A binder for the acetoin utilization protein AcuB from Thermodesulfobacteriota faces a chemically mixed, largely helical site. Methionine, leucine and tyrosine side chains lie close to lysines and arginine, so a partner has to cover nonpolar surface without stranding charged groups away from water. Every structure here is a model, and every effect on binding is computed from the modelled interface rather than measured.

The target sequence is: MLVGNWMNTKPVTVSPETSMMRASKLMKDTKSQGLCVVEEGGRLVGIVTDRDIKEASPSKATTLDVHELYYLLSEITIKDIMTTKLLTVHTNESVEKAALMLQKHQIGALPVLDDEEKLVGILSQSDVFDVLIRITGVQHGGFQFSIDLEDIPGTMAELVDFLNKRHARIMSILTAYEPEDIKYRKVFVRIQDMPHSEQEKLLSELGEKYHIRYTLKENLSDLL

The starting binder, a 93-residue miniprotein, is: GKEELEKVIREALEKFKNGELTEFEAAEMILEAVKEASEEEDGDDDSPGGFSPSIMEWAIALLEELKEKTGNPKLKALIENLIEFFYLQLQLQ

Modelled complex:
């Protein structure tokens, strides 16, 4: 999963002199969670997120007069609140690496650079969520099951062969590692919808061969 | 009420346009009018600055309309700043 394939390719930019109020509205109007801060000449000098704006904003009843609040907020610029320790990712780096960076540094977005160090996009936490939604196929429904699979060579191939022979159309297979369980890994499979009787037969036969952690079919129509 | 608030907003912007008020004087006049209208509708509340969300949304709608009707760059800039301010207040609630 490459950052360049999942990033927003139209990053919204502001100057360091842009007011915080204007930047906040710009984020809302463009539905962005982060703005790239560029100087004259187009050089990336910082990033600001909606979280940065909220943290810099007076949110408590410490302000006495309404016009004093307006004046104060009108004087806060992006330069005053932006992140200057520039954390960036390359288009050819993985979304997983970008997700770790977002989490480790507690930031909402990463500017994306190409081989020429040019700003070509921005990757947000929202974009990472979209990766999860799309790679699982959850938007197309189906049903999910989870099993414990012995963590030795060949067991995944056997699982795939088991499903293929029963005409289960696999939408996604995800695996998770638990530090305390070195013998088994958790596997999560999403299968395209099939007639209920065929689904029940598949899951019954699956349970004869594998330890099923759970099975799940959800009505997602409200969210789609 | 809202009719009085609209009258004050229009007056403050016209006086700013004519040079009778500075930007901050016009902003103060409008912000106090929105605060007064908020107090009349909702009484005292704990919102930052004492602004009612419903009154702010109404004021934003009026200001957006007035922004589209003017070609005066300085007046448009003041209106945008006021919209940005009220919008930020709504987001912080």
């Amino acid at each position: 999963m490459l950052v360049g394939n999942w990033m927003n390719t139209k990053p919204v930019t502001v100057s360091p002199e842009t007011s915080m109020m204007r930047a906040s509205k710009l984020m809302k109007d463009t539905k962005s969670q982060g703005l790239c801060v560029v100087e004259e000449g187009g050089r990336l000098v910082g990033i600001v997120t909606d979280r940065d704006i909220k943290e810099a904003s007076p949110s408590k009843a410490t302000t006495l007069d309404v016009h004093e609040l307006y004046y104060l907020l009108s004087e806060i610029t992006i330069k005053d609140i932006m992140t200057t320790k520039l954390l960036t990712v390359h288009t050819n780096e993985s979304v997983e690496k970008a997700a770790l960076m977002l989490q480790k540094h507690q930031i909402g977005a990463l500017p994306v650079l190409d081989d020429e160090e040019k700003l070509v996009g921005i990757l947000s936490q929202s974009d990472v969520f979209d990766v999860l939604i799309r790679i699982t196929g959850v938007q197309h429904g189906g049903f999910q099951f989870s099993i414990d699979l012995e963590d030795i060579p060949g067991t995944m191939a056997e699982l795939v062969d088991f499903l293929n022979k029963r005409h289960a159309r696999i939408m996604s297979i995800l695996t998770a590692y638990e530090p305390e369980d070195i013998k088994y890994r958790k596997v999560f499979v999403r299968i395209q919808d099939m007639p209920h009787s065929e689904q029940e037969k598949l899951l019954s036969e699956l349970g004869e061969k594998y330890h099923i952690r759970y099975t799940l079919k959800e009505n997602l129509s409200d969210l789609l | 009420g809202k009719e009085e608030l609209e009258k004050v907003i229009r007056e403050a912007l016209e006086k700013f346009k004519n040079g009778e008020l500075t930007e901050f004087e016009a902003a103060e006049m409008i912000l106090e009018a929105v605060k007064e209208a908020s107090e009349e509708e909702d009484g005292d509340d704990d919102s930052p600055g004492g602004f009612s969300p419903s009154i702010m949304e109404w004021a934003i709608a009026l200001l957006e309309e007035l922004k589209e009707k003017t070609g005066n760059p300085k007046l448009k800039a003041l209106i945008e700043n006021l919209i940005e301010f009220f919008y930020l207040q709504l987001q912080l609630q």

Each design applies one or more swaps to the best binder so far, the incumbent, and is compared with it.

## Design 1: position 32

E32→K, in the binder's second helix, is favored by the calculation and becomes the incumbent. Glutamate and lysine both only graze target V66 and H67. The charge reversal may suit the surroundings, but the contacts do not explain the gain.

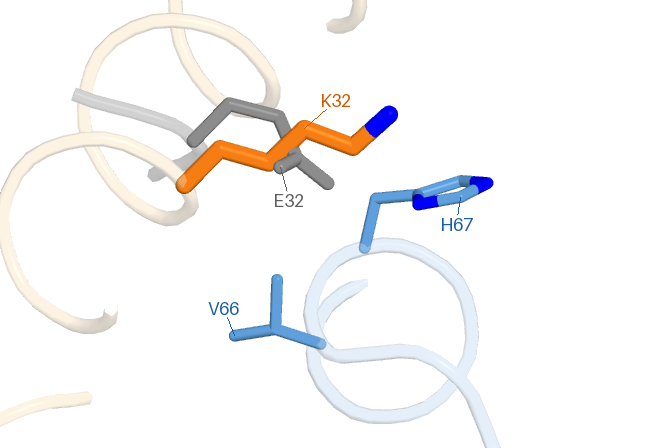
E32→K beside target V66 and H67, with the old side chain gray, the new one orange and target residues blue. Dashes in these pictures mark polar contacts in a single prediction; the text counts only contacts that most of the models share.

## Design 2: position 27

A27→R, in the same helix, is predicted to bind better and is kept. Alanine rests against target Y70 alone. Arginine lies against both Y70 and Y71 and hydrogen-bonds to Y71, so its reach and polar tip probably help. Elsewhere, binder E64 gains a salt bridge to target K25, while binder F24 loses touch with Y70.

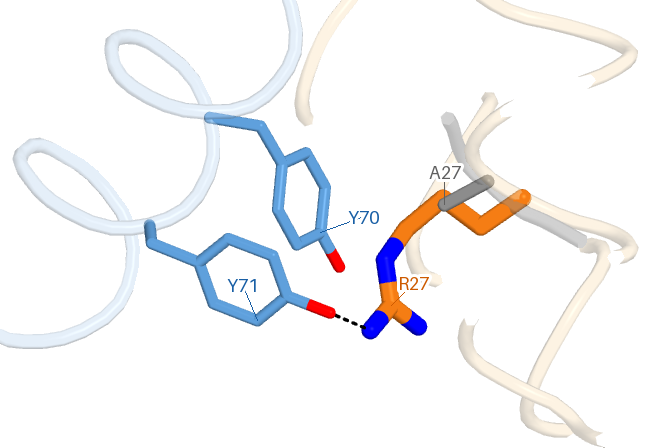
A27→R with target Y70 and Y71.

## Design 3: positions 81, 88 and 91

N81→Y, L88→N and Q91→I, all in helix 4, together score far below the incumbent. No reliable binding arrangement emerges. In the incumbent, N81 skims target R22 and Y70, L88 leans on target L73, and Q91 hydrogen-bonds to target S24. Making a nonpolar contact polar at 88 could be costly, but the three effects cannot be separated.

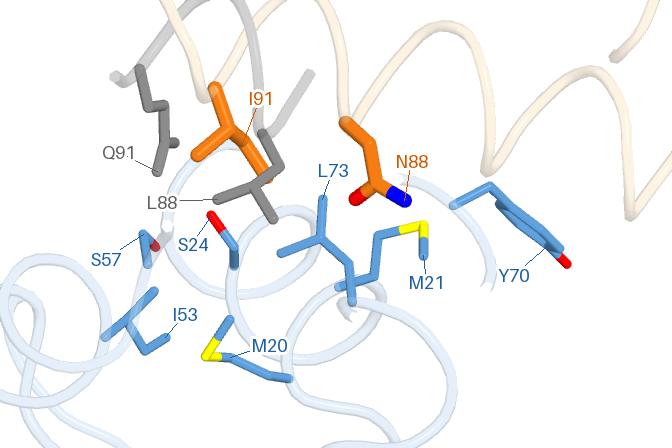
L88→N and Q91→I near target M20, M21, S24, I53, S57, Y70 and L73.

## Design 4: positions 85, 87 and 88

With F85→E, Y87→R and L88→D, the binder is predicted to bind far more weakly, and its placement becomes uncertain. Binder F85 had nestled among target M21, V66, L69, Y70 and L73, with L88 also against L73 and Y87 along target K25 and K28. Burying carboxylates in a greasy patch and bringing arginine toward lysines are both plausible penalties.

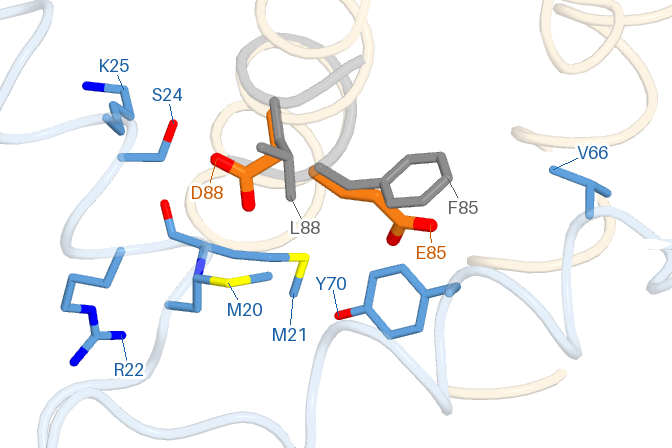
F85→E and L88→D laid onto the earlier pose, near target M20, M21, R22, S24, K25, V66 and Y70.

## Design 5: positions 85 and 87

The pair F85→I and Y87→E comes out far behind in the prediction, with no dependable model of the complex. Isoleucine is still nonpolar, but it is smaller and branched and may not fill the ring's space. Glutamate gives up the tyrosine's packing on target K25 and K28, so either swap could contribute.

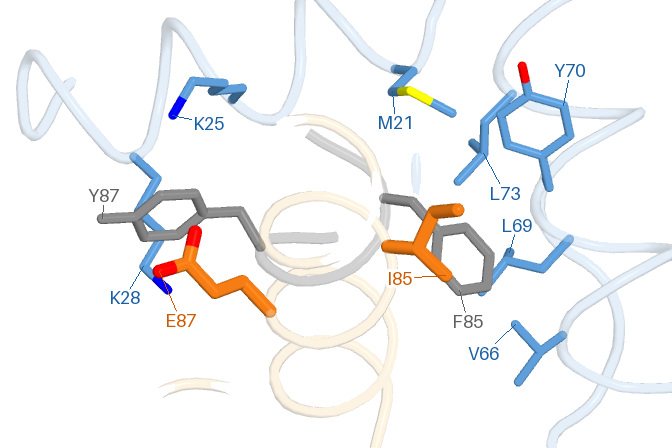
F85→I and Y87→E near target M21, K25, K28, V66, L69, Y70 and L73.

## Design 6: position 48

P48→F, in a binder loop, leaves the prediction essentially unchanged and is not kept. Proline brushes target K60, and phenylalanine merely brushes target T62. Although binder L88 picks up target M21, the new ring finds little surface to cover.

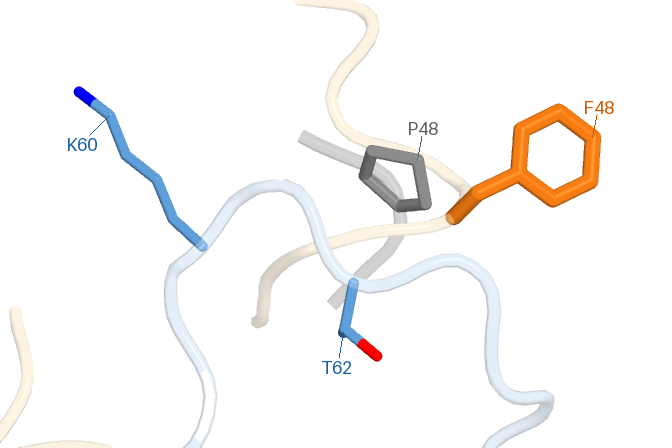
P48→F with target K60 and T62.

## Design 7: position 84

E84→Y scores level with the incumbent, which stays. Both residues lie against target M21, R22 and K25, but tyrosine forfeits the salt bridge to R22. Either that bridge is worth little, or the broader ring compensates.

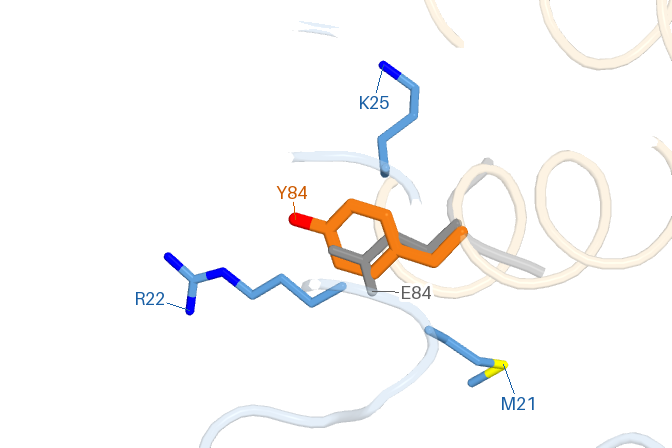
E84→Y with target M21, R22 and K25.

## Design 8: position 87

The calculation neither favors nor disfavors Y87→D, and tyrosine stays. Its ring lies along target K25 and K28, whereas aspartate packs only on K25 but forms salt bridges with both. Lysine offers a hydrocarbon stem and a charged tip, and either seems a usable handle. This tolerance for an acid points toward F85→I as the trouble in design 5.

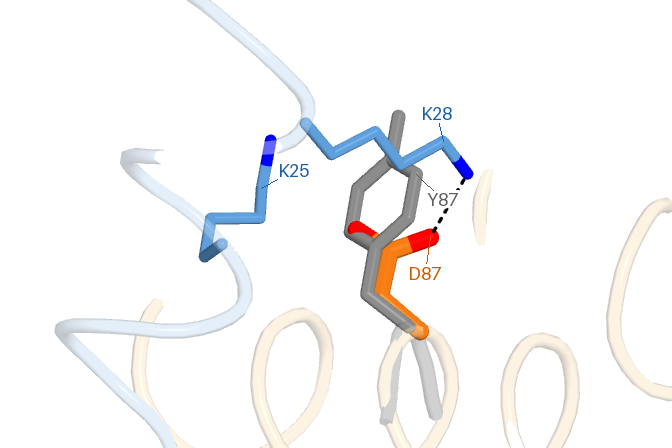
Y87→D with target K25 and K28.

## Design 9: positions 24 and 28

Together, F24→D and E28→R come out ahead in the prediction, giving a new incumbent. Aspartate replaces the phenylalanine's packing on target Y71 with a hydrogen bond, and arginine lies against target H67 as glutamate did. A polar partner may suit the tyrosine's hydroxyl, though neither swap is tested alone.

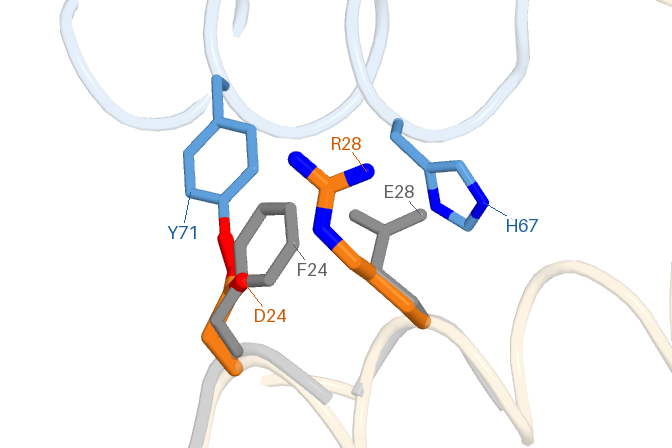
F24→D and E28→R with target H67 and Y71.

## Design 10: position 27

R27→K is predicted to bind worse, so arginine remains. In this comparison both pack on target Y70, and lysine adds a hydrogen bond to it. Binder D24 and R28 also gain hydrogen bonds to target H67, and binder E80 a salt bridge to target K25. These gains do not explain the decline; perhaps arginine's flat guanidinium suits the aromatic surface better.

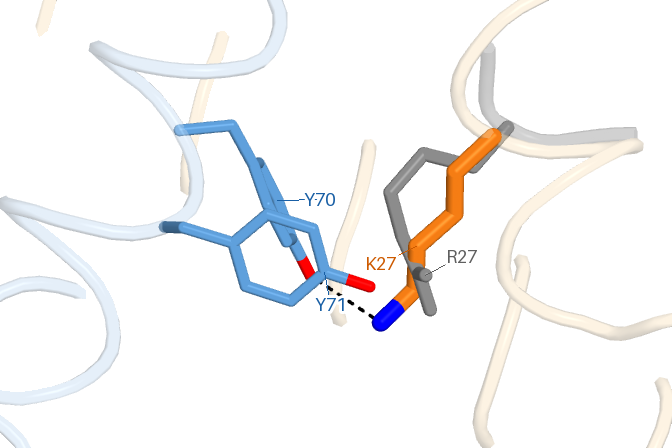
R27→K with target Y70 and Y71.

## Design 11: positions 31, 48 and 50

Combining L31→F, P48→K and G50→Q gives about the same predicted binding, and none is carried forward. Phenylalanine keeps the leucine's contacts with target V66 and Y70 and adds H67. Glutamine, where glycine made no lasting contact, touches V66 and hydrogen-bonds to the target backbone at L64 and V66. Position 48 stays unengaged, and binder Q91 gains a hydrogen bond to target S24. More contacts need not mean a better prediction.

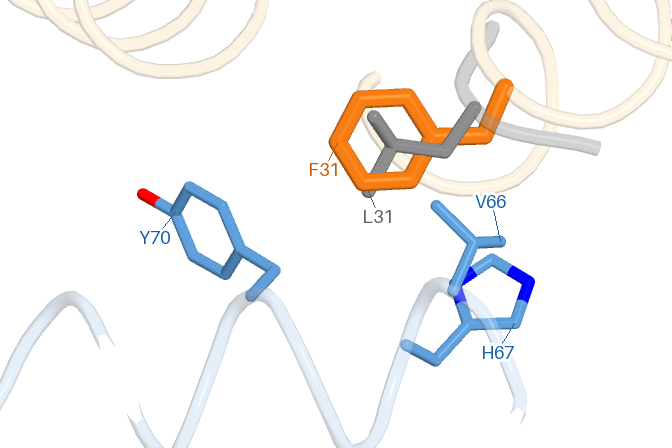
L31→F with target V66, H67 and Y70.

## Design 12: positions 24, 85 and 87

D24→E, F85→Q and Y87→F are strongly disfavored as a set, yielding no trustworthy complex. The swaps at 24 and 87, facing target Y71 and target S24, K25 and K28 respectively, are conservative. Suspicion falls on the polar glutamine, which replaces the ring in the nonpolar patch.

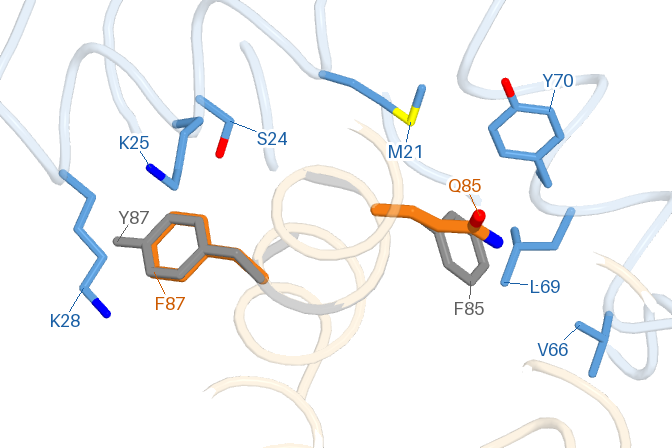
F85→Q and Y87→F near target M21, S24, K25, K28, V66, L69 and Y70.

## Design 13: positions 48, 84 and 85

A binder with P48→S, E84→D and F85→K scores far below the incumbent and cannot be placed with confidence. P48 had no lasting contact to lose, and aspartate keeps the charge that paired with target R22, though with less reach. A lysine among the nonpolar neighbours of F85 is the likeliest cost.

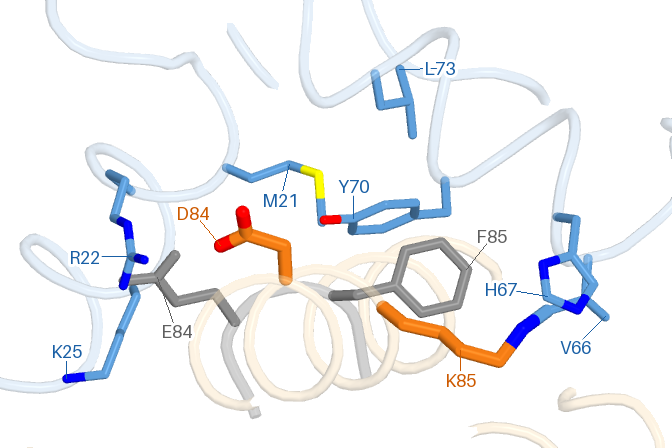
E84→D and F85→K near target M21, R22, K25, V66, H67, Y70 and L73.

## Design 14: position 85

F85→A alone is predicted to bind far more weakly, leaving no credible arrangement. Alanine adds no charge and simply removes the ring from target M21, V66, L69, Y70 and L73. This isolates F85 as an anchor whose loss could account for designs 4, 5, 12 and 13.

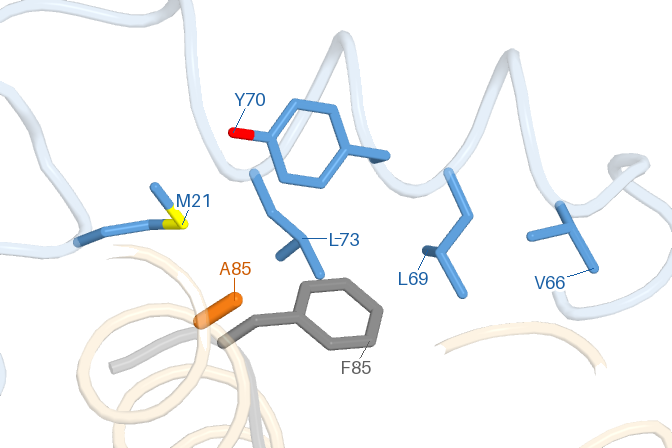
F85→A near target M21, V66, L69, Y70 and L73.

## Design 15: positions 31 and 49

L31→F with G49→F ties with the incumbent in the calculation and is set aside. The ring at 31 again adds target H67 to V66 and Y70. The ring at 49 reaches target D65, V66 and L69, where glycine had no steady partner. The contacts do not reveal why this extra coverage brings no gain.

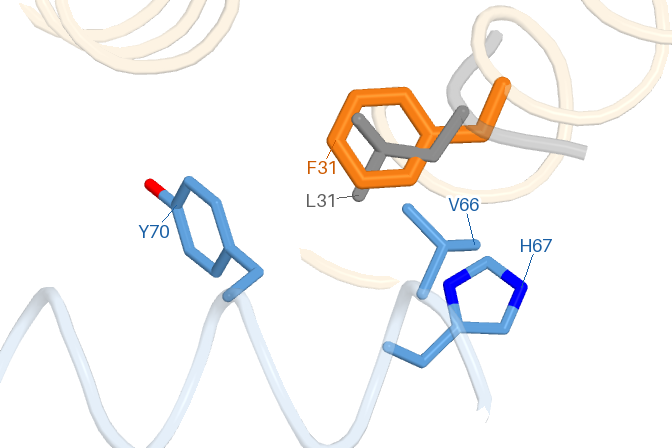
L31→F with target V66, H67 and Y70.

## Design 16: positions 27, 84 and 88

The combination R27→E, E84→R and L88→Q falls far behind in the prediction, with no reliable fit despite retaining F85. It takes arginine off target Y70, puts a positive charge where glutamate paired with target R22, and turns the contact with target L73 polar. Any of these could hurt.

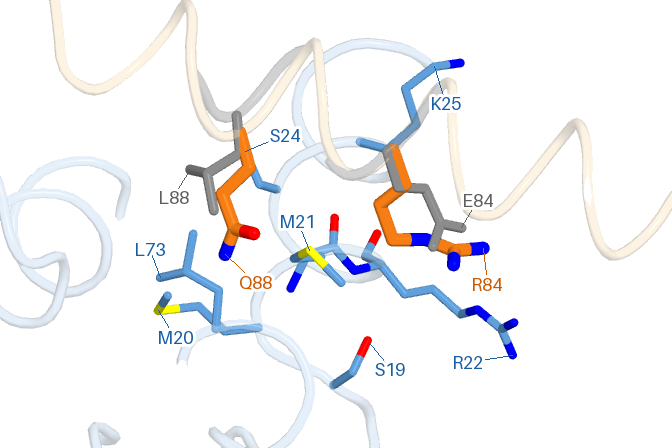
E84→R and L88→Q laid onto the earlier pose, near target S19, M20, M21, R22, S24, K25 and L73.

## Design 17: positions 48, 49 and 91

With P48→K, G49→F and Q91→I, the binder is predicted to bind more tightly and becomes the incumbent. None of the old residues held a steady contact in this comparison. Lysine now hydrogen-bonds to the target backbone at S57 and P58 and lies along S59 and K60. Phenylalanine covers target P58 and L69, and isoleucine settles among target S24, M27, D50, I53 and K54.

At target K25, binder E80 takes over the salt bridge from E64, while binder K67 brings a like charge close. F85 loses target V66 and L73. The newly covered surface probably outweighs these costs, but each swap has appeared before in a set that did not improve, so none can claim the credit alone.

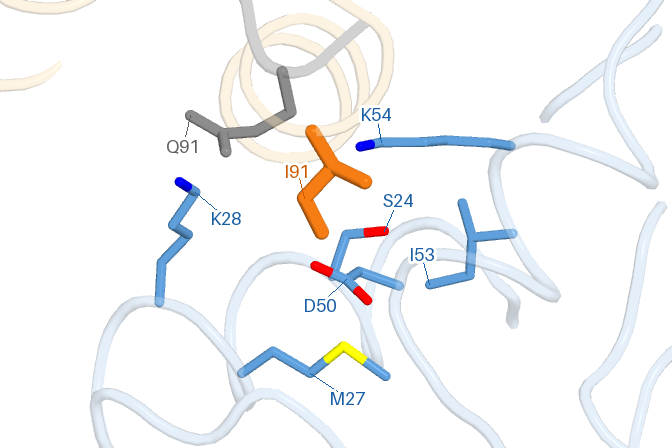
Q91→I with target S24, M27, K28, D50, I53 and K54.

## Design 18: position 31

L31→T is heavily disfavored by the calculation, and leucine stays. The shorter, more polar threonine retains target V66 but loses Y70, and binder F85 slips off target L69. Since phenylalanine was tolerated here, the position seems to need nonpolar bulk.

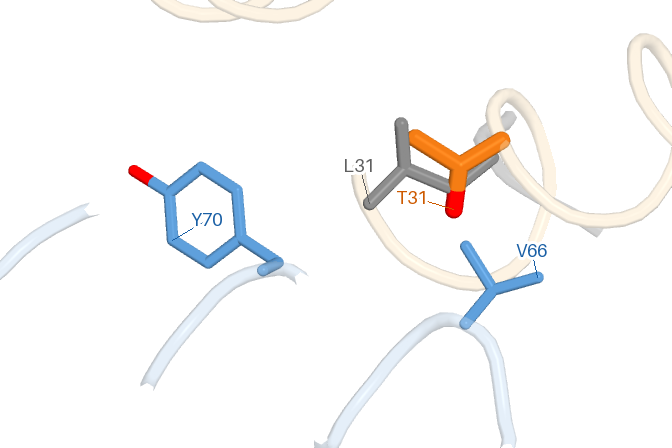
L31→T with target V66 and Y70.

## What the target asks of a binder

The best binder is design 17, which carries F24→D, A27→R, E28→R, E32→K, P48→K, G49→F and Q91→I. It scores far above the start and has a confidently modelled interface.

Its sequence is: GKEELEKVIREALEKFKNGELTEDEARRMILKAVKEASEEEDGDDDSKFGFSPSIMEWAIALLEELKEKTGNPKLKALIENLIEFFYLQLILQ

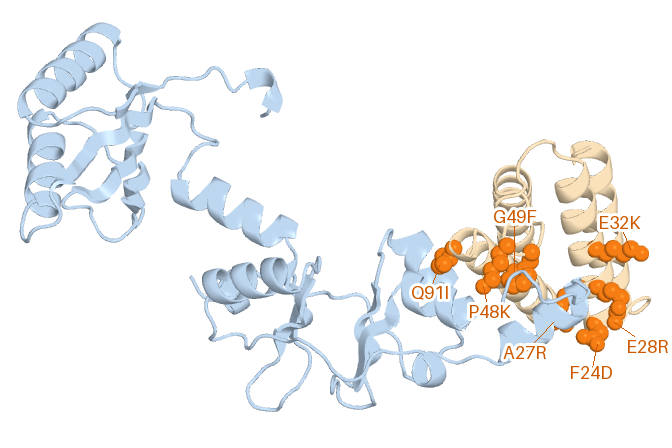
The final complex, with the target pale blue, the binder pale orange and side chains that differ from the start as orange spheres.

The predictions favor a nonpolar core: phenylalanine at binder position 85 against target M21, L69 and Y70, and a large hydrophobic residue at 31 against V66 and Y70. Leucine at 88 is worth keeping, although its polar replacements were tested only alongside other swaps.

Around that core, they favor arginine over alanine or lysine at 27, facing target Y70 and Y71, and lysine over glutamate at 32. Binder D24 and R28 are favored as a pair, facing target Y71 and H67. K48, F49 and I91 are favored as a group, extending the interface to the target's S57–K60 loop and the surface around I53.

Positions 84 and 87, facing target R22, K25 and K28, each accept an acid or a tyrosine. The predictions argue against shrinking the core residues or making them polar, and, less certainly, against positive charge at 84 or 87.